Client: My target is a protein acetyllysine N-acetyltransferase from Pseudomonadota: MIKEEILKIEGLLKESHNIVFLTGAGISTNSGLPDFRSDNGFWKTNKPIMFRDFLNSYQSRRLSWTRNITLNKTLKKIKPNRGHMFVKEILDAKKGCVITQNIDGLHHRSGIQEKKIIEVHGNATKAKCLDCGISLDLEPFHKAIHDDQVTPDCPKCFGLVKVATISFGQPMNMNDFERSKDKIIESDILIVLGSSLQVQPVASLPGFAVQNGKKLIIINKDPTNFDQYAEVCIHEDICNTVAKINI

The starting minibinder has 66 residues: QYYSSTSSFRASLEIMKQLIKAFDKDRESIESMIEFVEELLENSDLSDEARQIAREFIAYLESLLR

A model of the two together, with the target as the first chain:
């Protein structure tokens, strides 16, 4: 049965010229994380920082950057897995993109071109100016925290800079979601990897694809509300499943 | 362009889930997150939909404590 589904995926991939992936946390589960409980600072400060507190409190801003330093130490210890490499291999050969709910930056690290990545919830491995929106490297902000100094302002517009994720109370910029819909319209097929499809607005993308006549593949450990619309639906480990697909 | 406050709220909770899944959890950290979301429910003008999402997240966090 799964062998027949794998062969069907292979056929659909061969027929398709423009392929869009939608990925969630399930694609990253096999990347593994080392145990760092001896460095317990992150867990003690795991309480979310409200956007208004980031804007109005120097201490909240320092805590936000300190948390990001800890997270990035962990992220540097993990690698893209077979799931991320599968997406890269397909996008090297075909038109399309990956739309991801993940903030871990692993699609970038797998070698996918930046123009082919849409990160709808942002990226924990980058900084962003809150005023002009320019994307910035983390290093100057991390260095300022390590040196117990004030973090720099945006080098372009002098605005306040924050980690490029969405905080509670922060307005969500819809450009990436609208770009995602445009990419789906251009595509032949939408392939969902490791998303339960329960987080709006991203959870509407499979329905949008089906409504616009696009084929749908779902590979997710748990059932989703869109399984019945998929040409192929597999409820197995993503890395094990994509390892069986010949491309 | 900006979406409804509910969309921003959902994105933030999903980010928190990713952070929790990325790290082993201790009871104190999970209890602190439950307290945070309970305070949001008490002290914020959330839509009915956002309140339901917050309650589901609390149930998820409680499941990690058993």
């Amino acid at each position: 049965m799964i062998k027949e589904e794998i062969l069907k995926i292979e056929g659909l991939l061969k027929e398709s010229h423009n392929i869009v992936f939608l990925t969630g946390a399930g694609i990253s589960t096999n990347s593994g994380l080392p145990d760092f409980r001896s460095d317990n600072g992150f867990w003690k400060t795991n309480k979310p920082i409200m956007f208004r507190d980031f804007l109005n409190s120097y201490q909240s801003r320092r805590l936000s950057w300190t948390r990001n330093i800890t997270l990035n130490k962990t992220l540097k210890k993990i690698k893209p897995n077979r799931g991320h490499m599968f997406v890269k291999e397909i996008l090297d050969a075909k038109k399309g993109c990956v739309i991801t709910q993940n903030i871990d930056g692993l699609h970038h690290r797998s070698g996918i071109q930046e123009k082919k990545i849409i990160e709808v919830h942002g990226n924990a491995t980058k900084a962003k100016c809150l005023d002009c929106g320019i994307s910035l490297d983390l290093e100057p902000f991390h260095k300022a925290i390590h040196d117990d100094q004030v973090t720099p302002d945006c080098p372009k517009c002098f605005g306040l800079v924050k980690v490029a994720t969405i905080s509670f109370g922060q307005p969500m910029n819809m450009n990436d979601f609208e770009r995602s819909k445009d990419k789906i319209i251009e595509s032949d097929i939408l392939i969902v990897l490791g998303s339960s499809l329960q987080v709006q607005p991203v959870a509407s993308l499979p329905g949008f694809a089906v409504q616009n006549g696009k084929k749908l593949i779902i590979i997710n450990k748990d059932p989703t509300n869109f399984d019945q619309y998929a040409e192929v639906c597999i409820h197995e480990d993503i890395c094990n499943t994509v390892a069986k697909i010949n491309i | 362009q900006y979406y409804s406050s509910t969309s921003s709220f959902r994105a933030s909770l999903e980010i928190m889930k990713q952070l929790i899944k990325a790290f082993d959890k201790d009871r104190e950290s999970i209890e602190s997150m439950i307290e945070f979301v309970e305070e949001l429910l008490e002290n914020s003008d959330l839509s009915d939909e956002a309140r339901q999402i917050a309650r589901e997240f609390i149930a998820y966090l409680e499941s990690l404590l058993r």

Where does it sit?

Consultant: Its first helix lies along target I103, H121, I166 and F168, its N-terminus against P171 and M174, and its second helix over W43, P48 and M50. All structures and binding effects here are computed, not measured. Each design is compared with the best so far, called the template.

Client: Do A22L and F23M together raise, lower or preserve binding?

Consultant: They raise predicted binding, and this becomes the template. Late in the first helix, A22 only grazes target L33, whereas leucine reaches L71 and L75. In the following loop, M23 keeps target W43, L71 and T74, trading F36 for F42. Extra hydrophobic burial may help, but neither mutation is isolated.

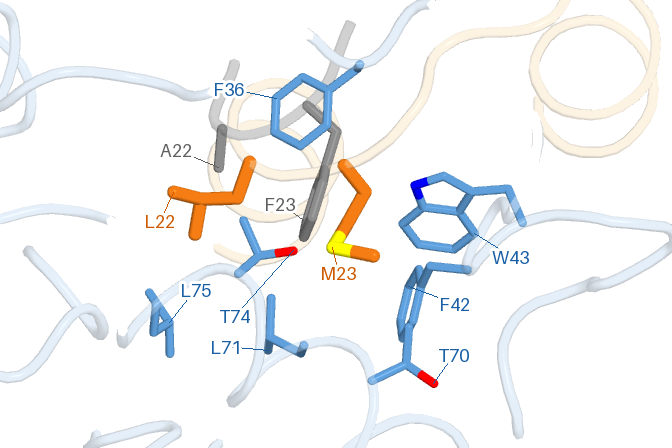
A22L and F23M near target F42, W43, L71 and L75, with old side chains gray, new ones orange and target residues blue. These views use one predicted model apiece and draw its polar contacts as dashes; the discussion ignores those that don't recur across predictions.

Client: True or false: K21I with D24L would outperform the template.

Consultant: False, it is predicted to underperform. Binder position 21 skims the target either way, while loop position 24 shifts from target F36 to W43. Binder L19 and M23 lose target I103 and F42 respectively, suggesting that the added hydrophobic groups disturb neighboring packing.

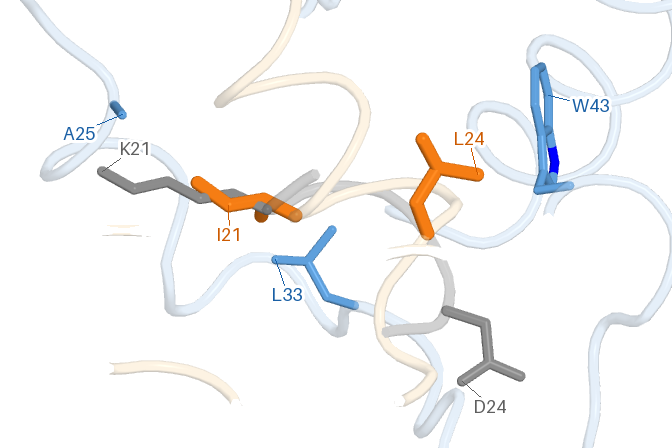
K21I and D24L with target A25, L33 and W43.

Client: With S12F and M16L, would binding suffer?

Consultant: Yes, severely, in the prediction. In the template's first helix, S12 hydrogen-bonds to the target's S167 backbone beside F168, and M16 rests against target W43, P48 and F168. The variant cannot be placed reliably. Phenylalanine may be too large for serine's space, though M16L could contribute.

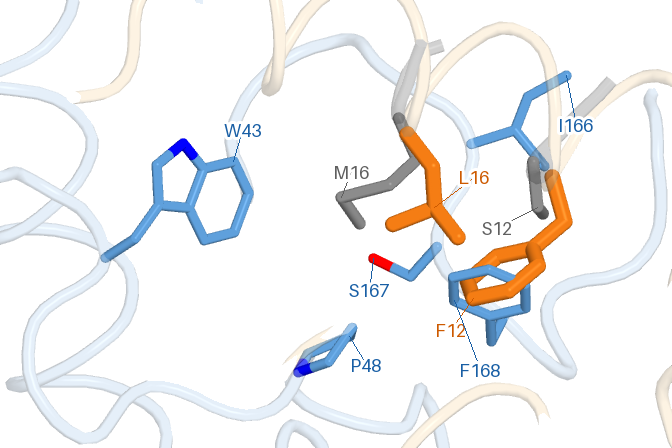
S12F and M16L overlaid on the template's pose, with target W43, P48, S167 and F168.

Client: Following S44E, how does the binder compare?

Consultant: It is predicted to bind better and becomes the template. The loop serine has no lasting partner, but glutamate, longer and negatively charged, forms a salt bridge with target R52, the likely source of the gain.

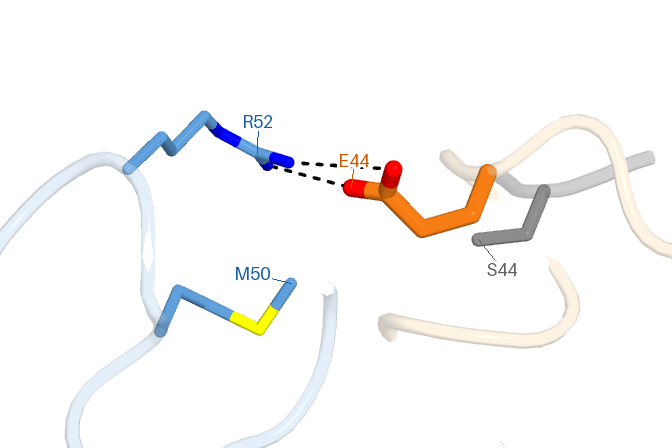
S44E with target M50 and R52.

Client: What do M33W, F36Y and E39Q do to binding?

Consultant: They lower predicted binding greatly, leaving no trustworthy placement. In the template's second helix, M33 meets target W43 and P48, binder F36 lies against target K47, P48, M50 and F168, and E39 pairs with target K47. Crowding, the lost charge, or both could be responsible.

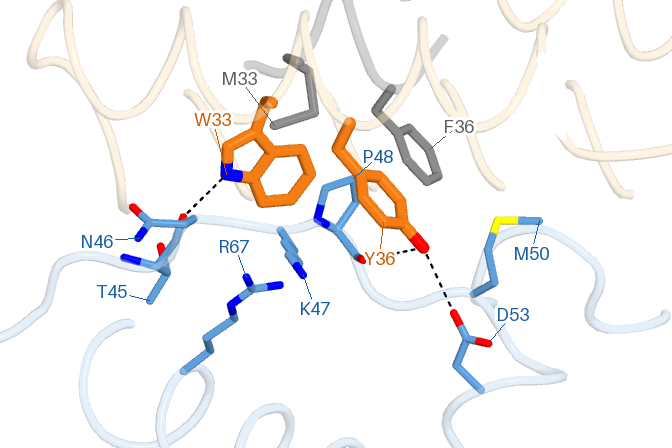
M33W and F36Y with target K47, P48 and M50.

Client: True or false: S7E would beat the template.

Consultant: True, by the prediction, so it is kept. Early in the first helix, S7 brushes target M172 and P201, while glutamate has no consistent contact. Binder R10 gains target V199, but the contacts do not clearly explain the improvement.

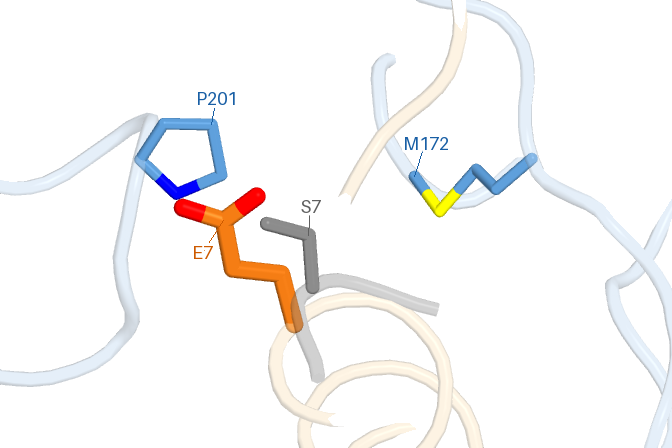
S7E with target M172 and P201.

Client: Would L40Y hurt binding?

Consultant: No, it is expected to hold about steady, and the template keeps leucine. Both side chains cover target M50 and F168 from the second helix, so the larger ring apparently adds little.

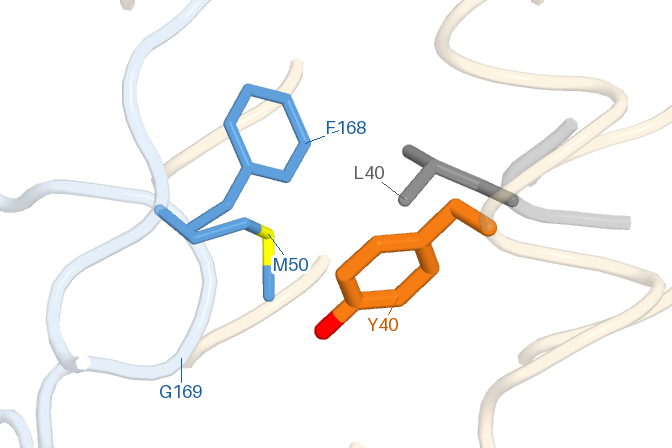
L40Y with target M50, F168 and G169.

Client: How does a design with Y2S and D26P compare?

Consultant: Its computed binding is worse. Serine gives up the N-terminal tyrosine's packing against target P171, M172 and N173, and proline removes the binder loop's salt bridge to target K44. Proline may also constrain that loop; this design cannot separate the effects.

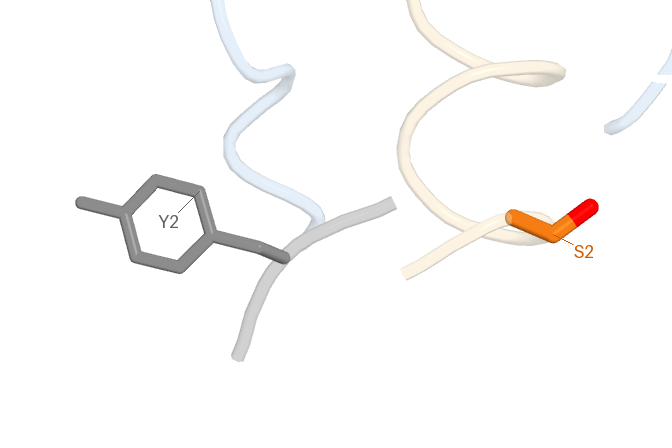
Y2S, with the template overlaid on the variant's pose.

Client: Do Y2K, L19E and D26A raise, lower or preserve binding?

Consultant: They lower it sharply in the prediction, and no dependable pose emerges. They remove the same tyrosine and salt bridge, and put a charge where the first helix's L19 meets target L71 and I103. Burying glutamate among hydrophobic residues is plausibly costly, though it is not tested alone.

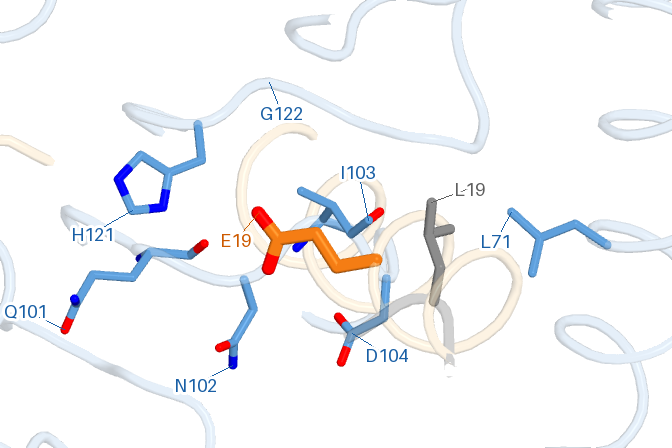
L19E overlaid on the template's pose, with target L71, I103 and H121.

Client: True or false: Q18V with F36I would outperform the template.

Consultant: False, it is expected to fall far short, with its placement uncertain. Valine cannot reproduce binder Q18's side-chain hydrogen bonds to the backbone of target Q101 and I103. Isoleucine may also cover target K47, P48, M50 and F168 less well than a broad ring.

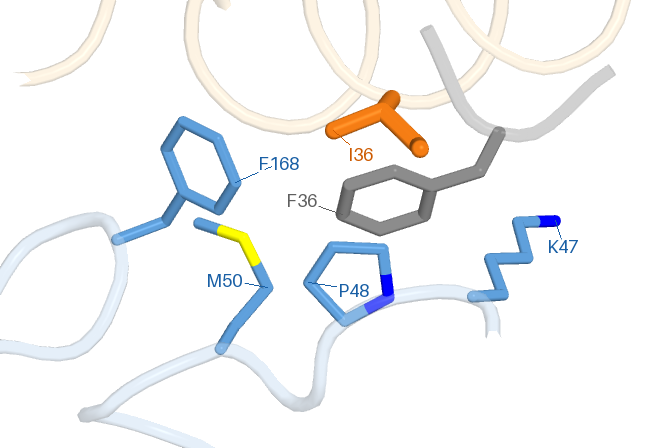
F36I with target K47, P48, M50 and F168.

Client: Would binding suffer with Y3F, M23F and M33A?

Consultant: No, predicted binding improves, and all three carry forward. F3 keeps its backbone hydrogen bond with target M172 and adds F177. Binder position 23 exchanges target W43 and T70 for F42 and T74, retaining L71. A33 relinquishes target W43 and P48, while binder I20 gains W43. The rings may suit these hydrophobic patches, but credit belongs to the set.

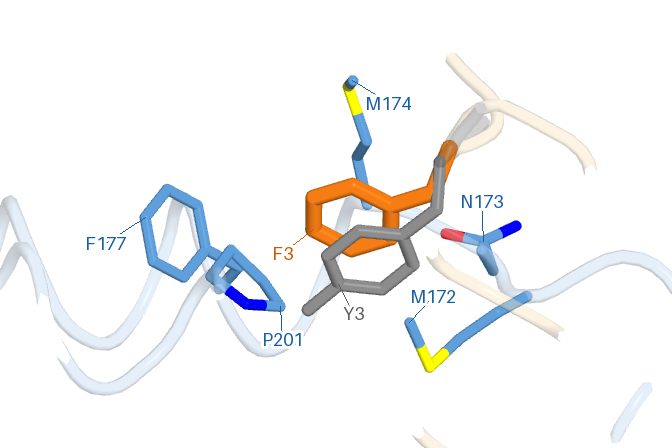
Y3F with target M172, M174, F177 and P201.

Client: After Y2K and D24G, where does the binder stand?

Consultant: It is predicted to bind comparably, so the template stays. Lysine loses tyrosine's contacts with target P171, M172 and N173; glycine leaves target S38 and hardly reaches F42. New hydrogen bonds from binder S8 and S12 to the target backbone may compensate.

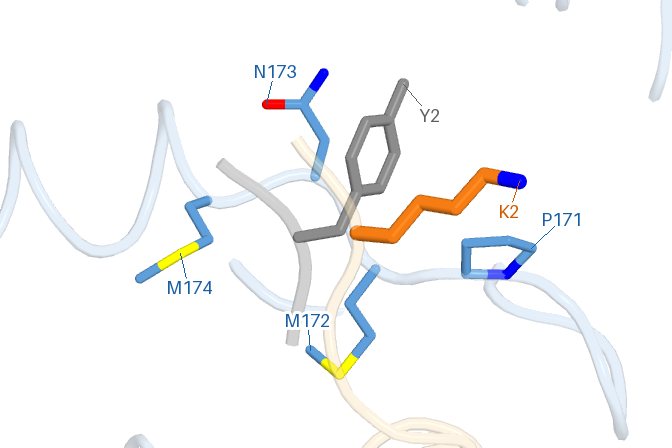
Y2K with target P171, M172, N173 and M174.

Client: What effect do S12A and I20T have on binding?

Consultant: They raise modelled binding, and both join the template. A12 stays against target F168 but loses serine's hydrogen bonds to the I166 and S167 backbone. T20 replaces packing against target W43 with a hydrogen bond. Small size may matter more than a hydroxyl at position 12, though either mutation could drive the gain.

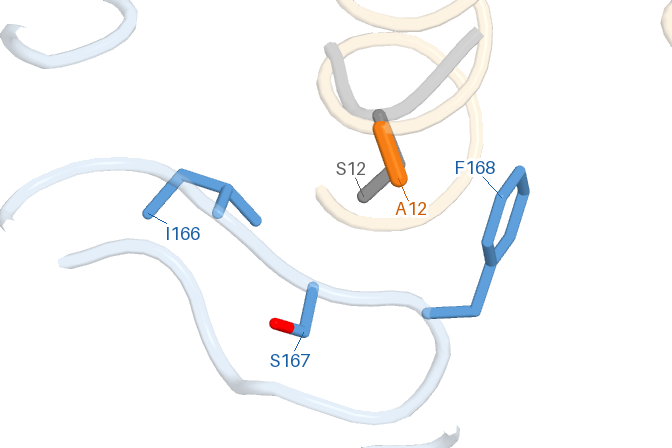
S12A with target I166, S167 and F168.

Client: True or false: S29V would bind better than the template.

Consultant: False, it is predicted to bind far worse. In the second helix, S29 nestles against target G41 and hydrogen-bonds to the backbone of F42 and W43. Valine merely leans on W43, and binder F23 loses target L71 and T74. The small hydroxyl probably anchors this region.

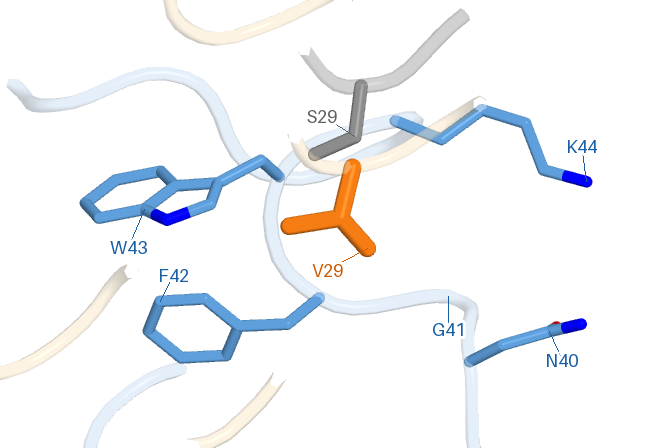
S29V with target G41, F42 and W43.

Client: Would D26E weaken binding?

Consultant: No, predicted binding stays about level, and the template is unchanged. The loop aspartate only skirts target S38 and G41. Glutamate reaches a salt bridge with target R37, perhaps too exposed to add much.

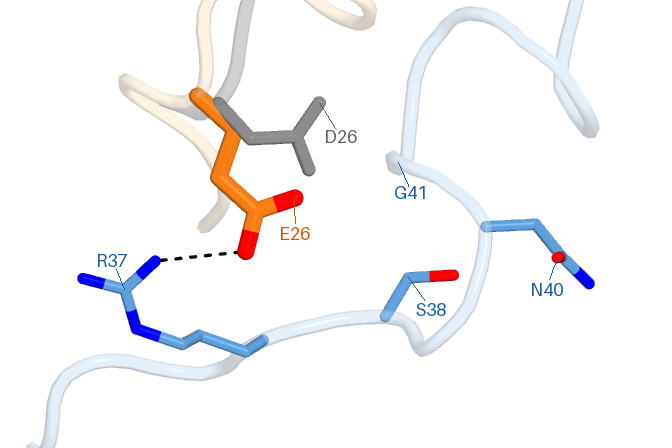
D26E with target R37, S38, N40 and G41.

Client: Which design is best overall?

Consultant: The one carrying Y3F, S7E, S12A, I20T, A22L, M33A and S44E, with F23 restored. Its predicted binding is far better than the start's, and its interface is confidently modelled: QYFSSTESFRAALEIMKQLTKLFDKDRESIESAIEFVEELLENEDLSDEARQIAREFIAYLESLLR

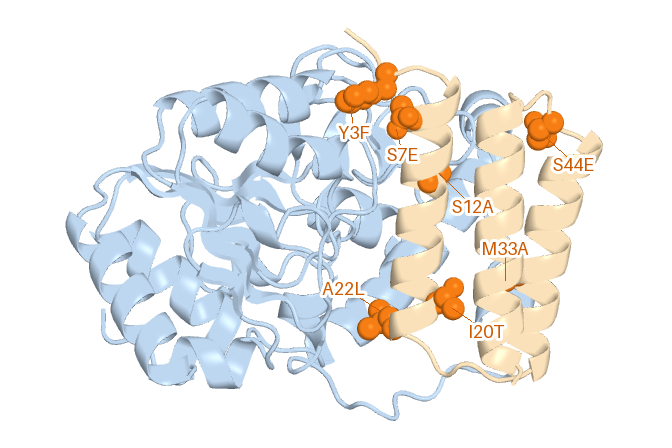
The final complex, with the target pale blue, the binder pale orange and side chains differing from the start as orange spheres.

Client: What does this target want from a binder?

Consultant: The predictions favor hydrophobic binder residues I15, M16, L19, L22 and F23 along the surface spanning target I103, W43 and L71, an aromatic F3 beside target M174, and binder F36 and L40 around target F168. They favor small residues at binder positions 12 and 33, hydrogen-bonding side chains at 18, 20 and 29, and glutamate at 7 and 44, the latter facing target R52. They disfavor valine at 29 and, less certainly because those mutations come in groups, bulk at 12 or 33, charge at 19, proline at 26, and replacing binder Q18 or F36.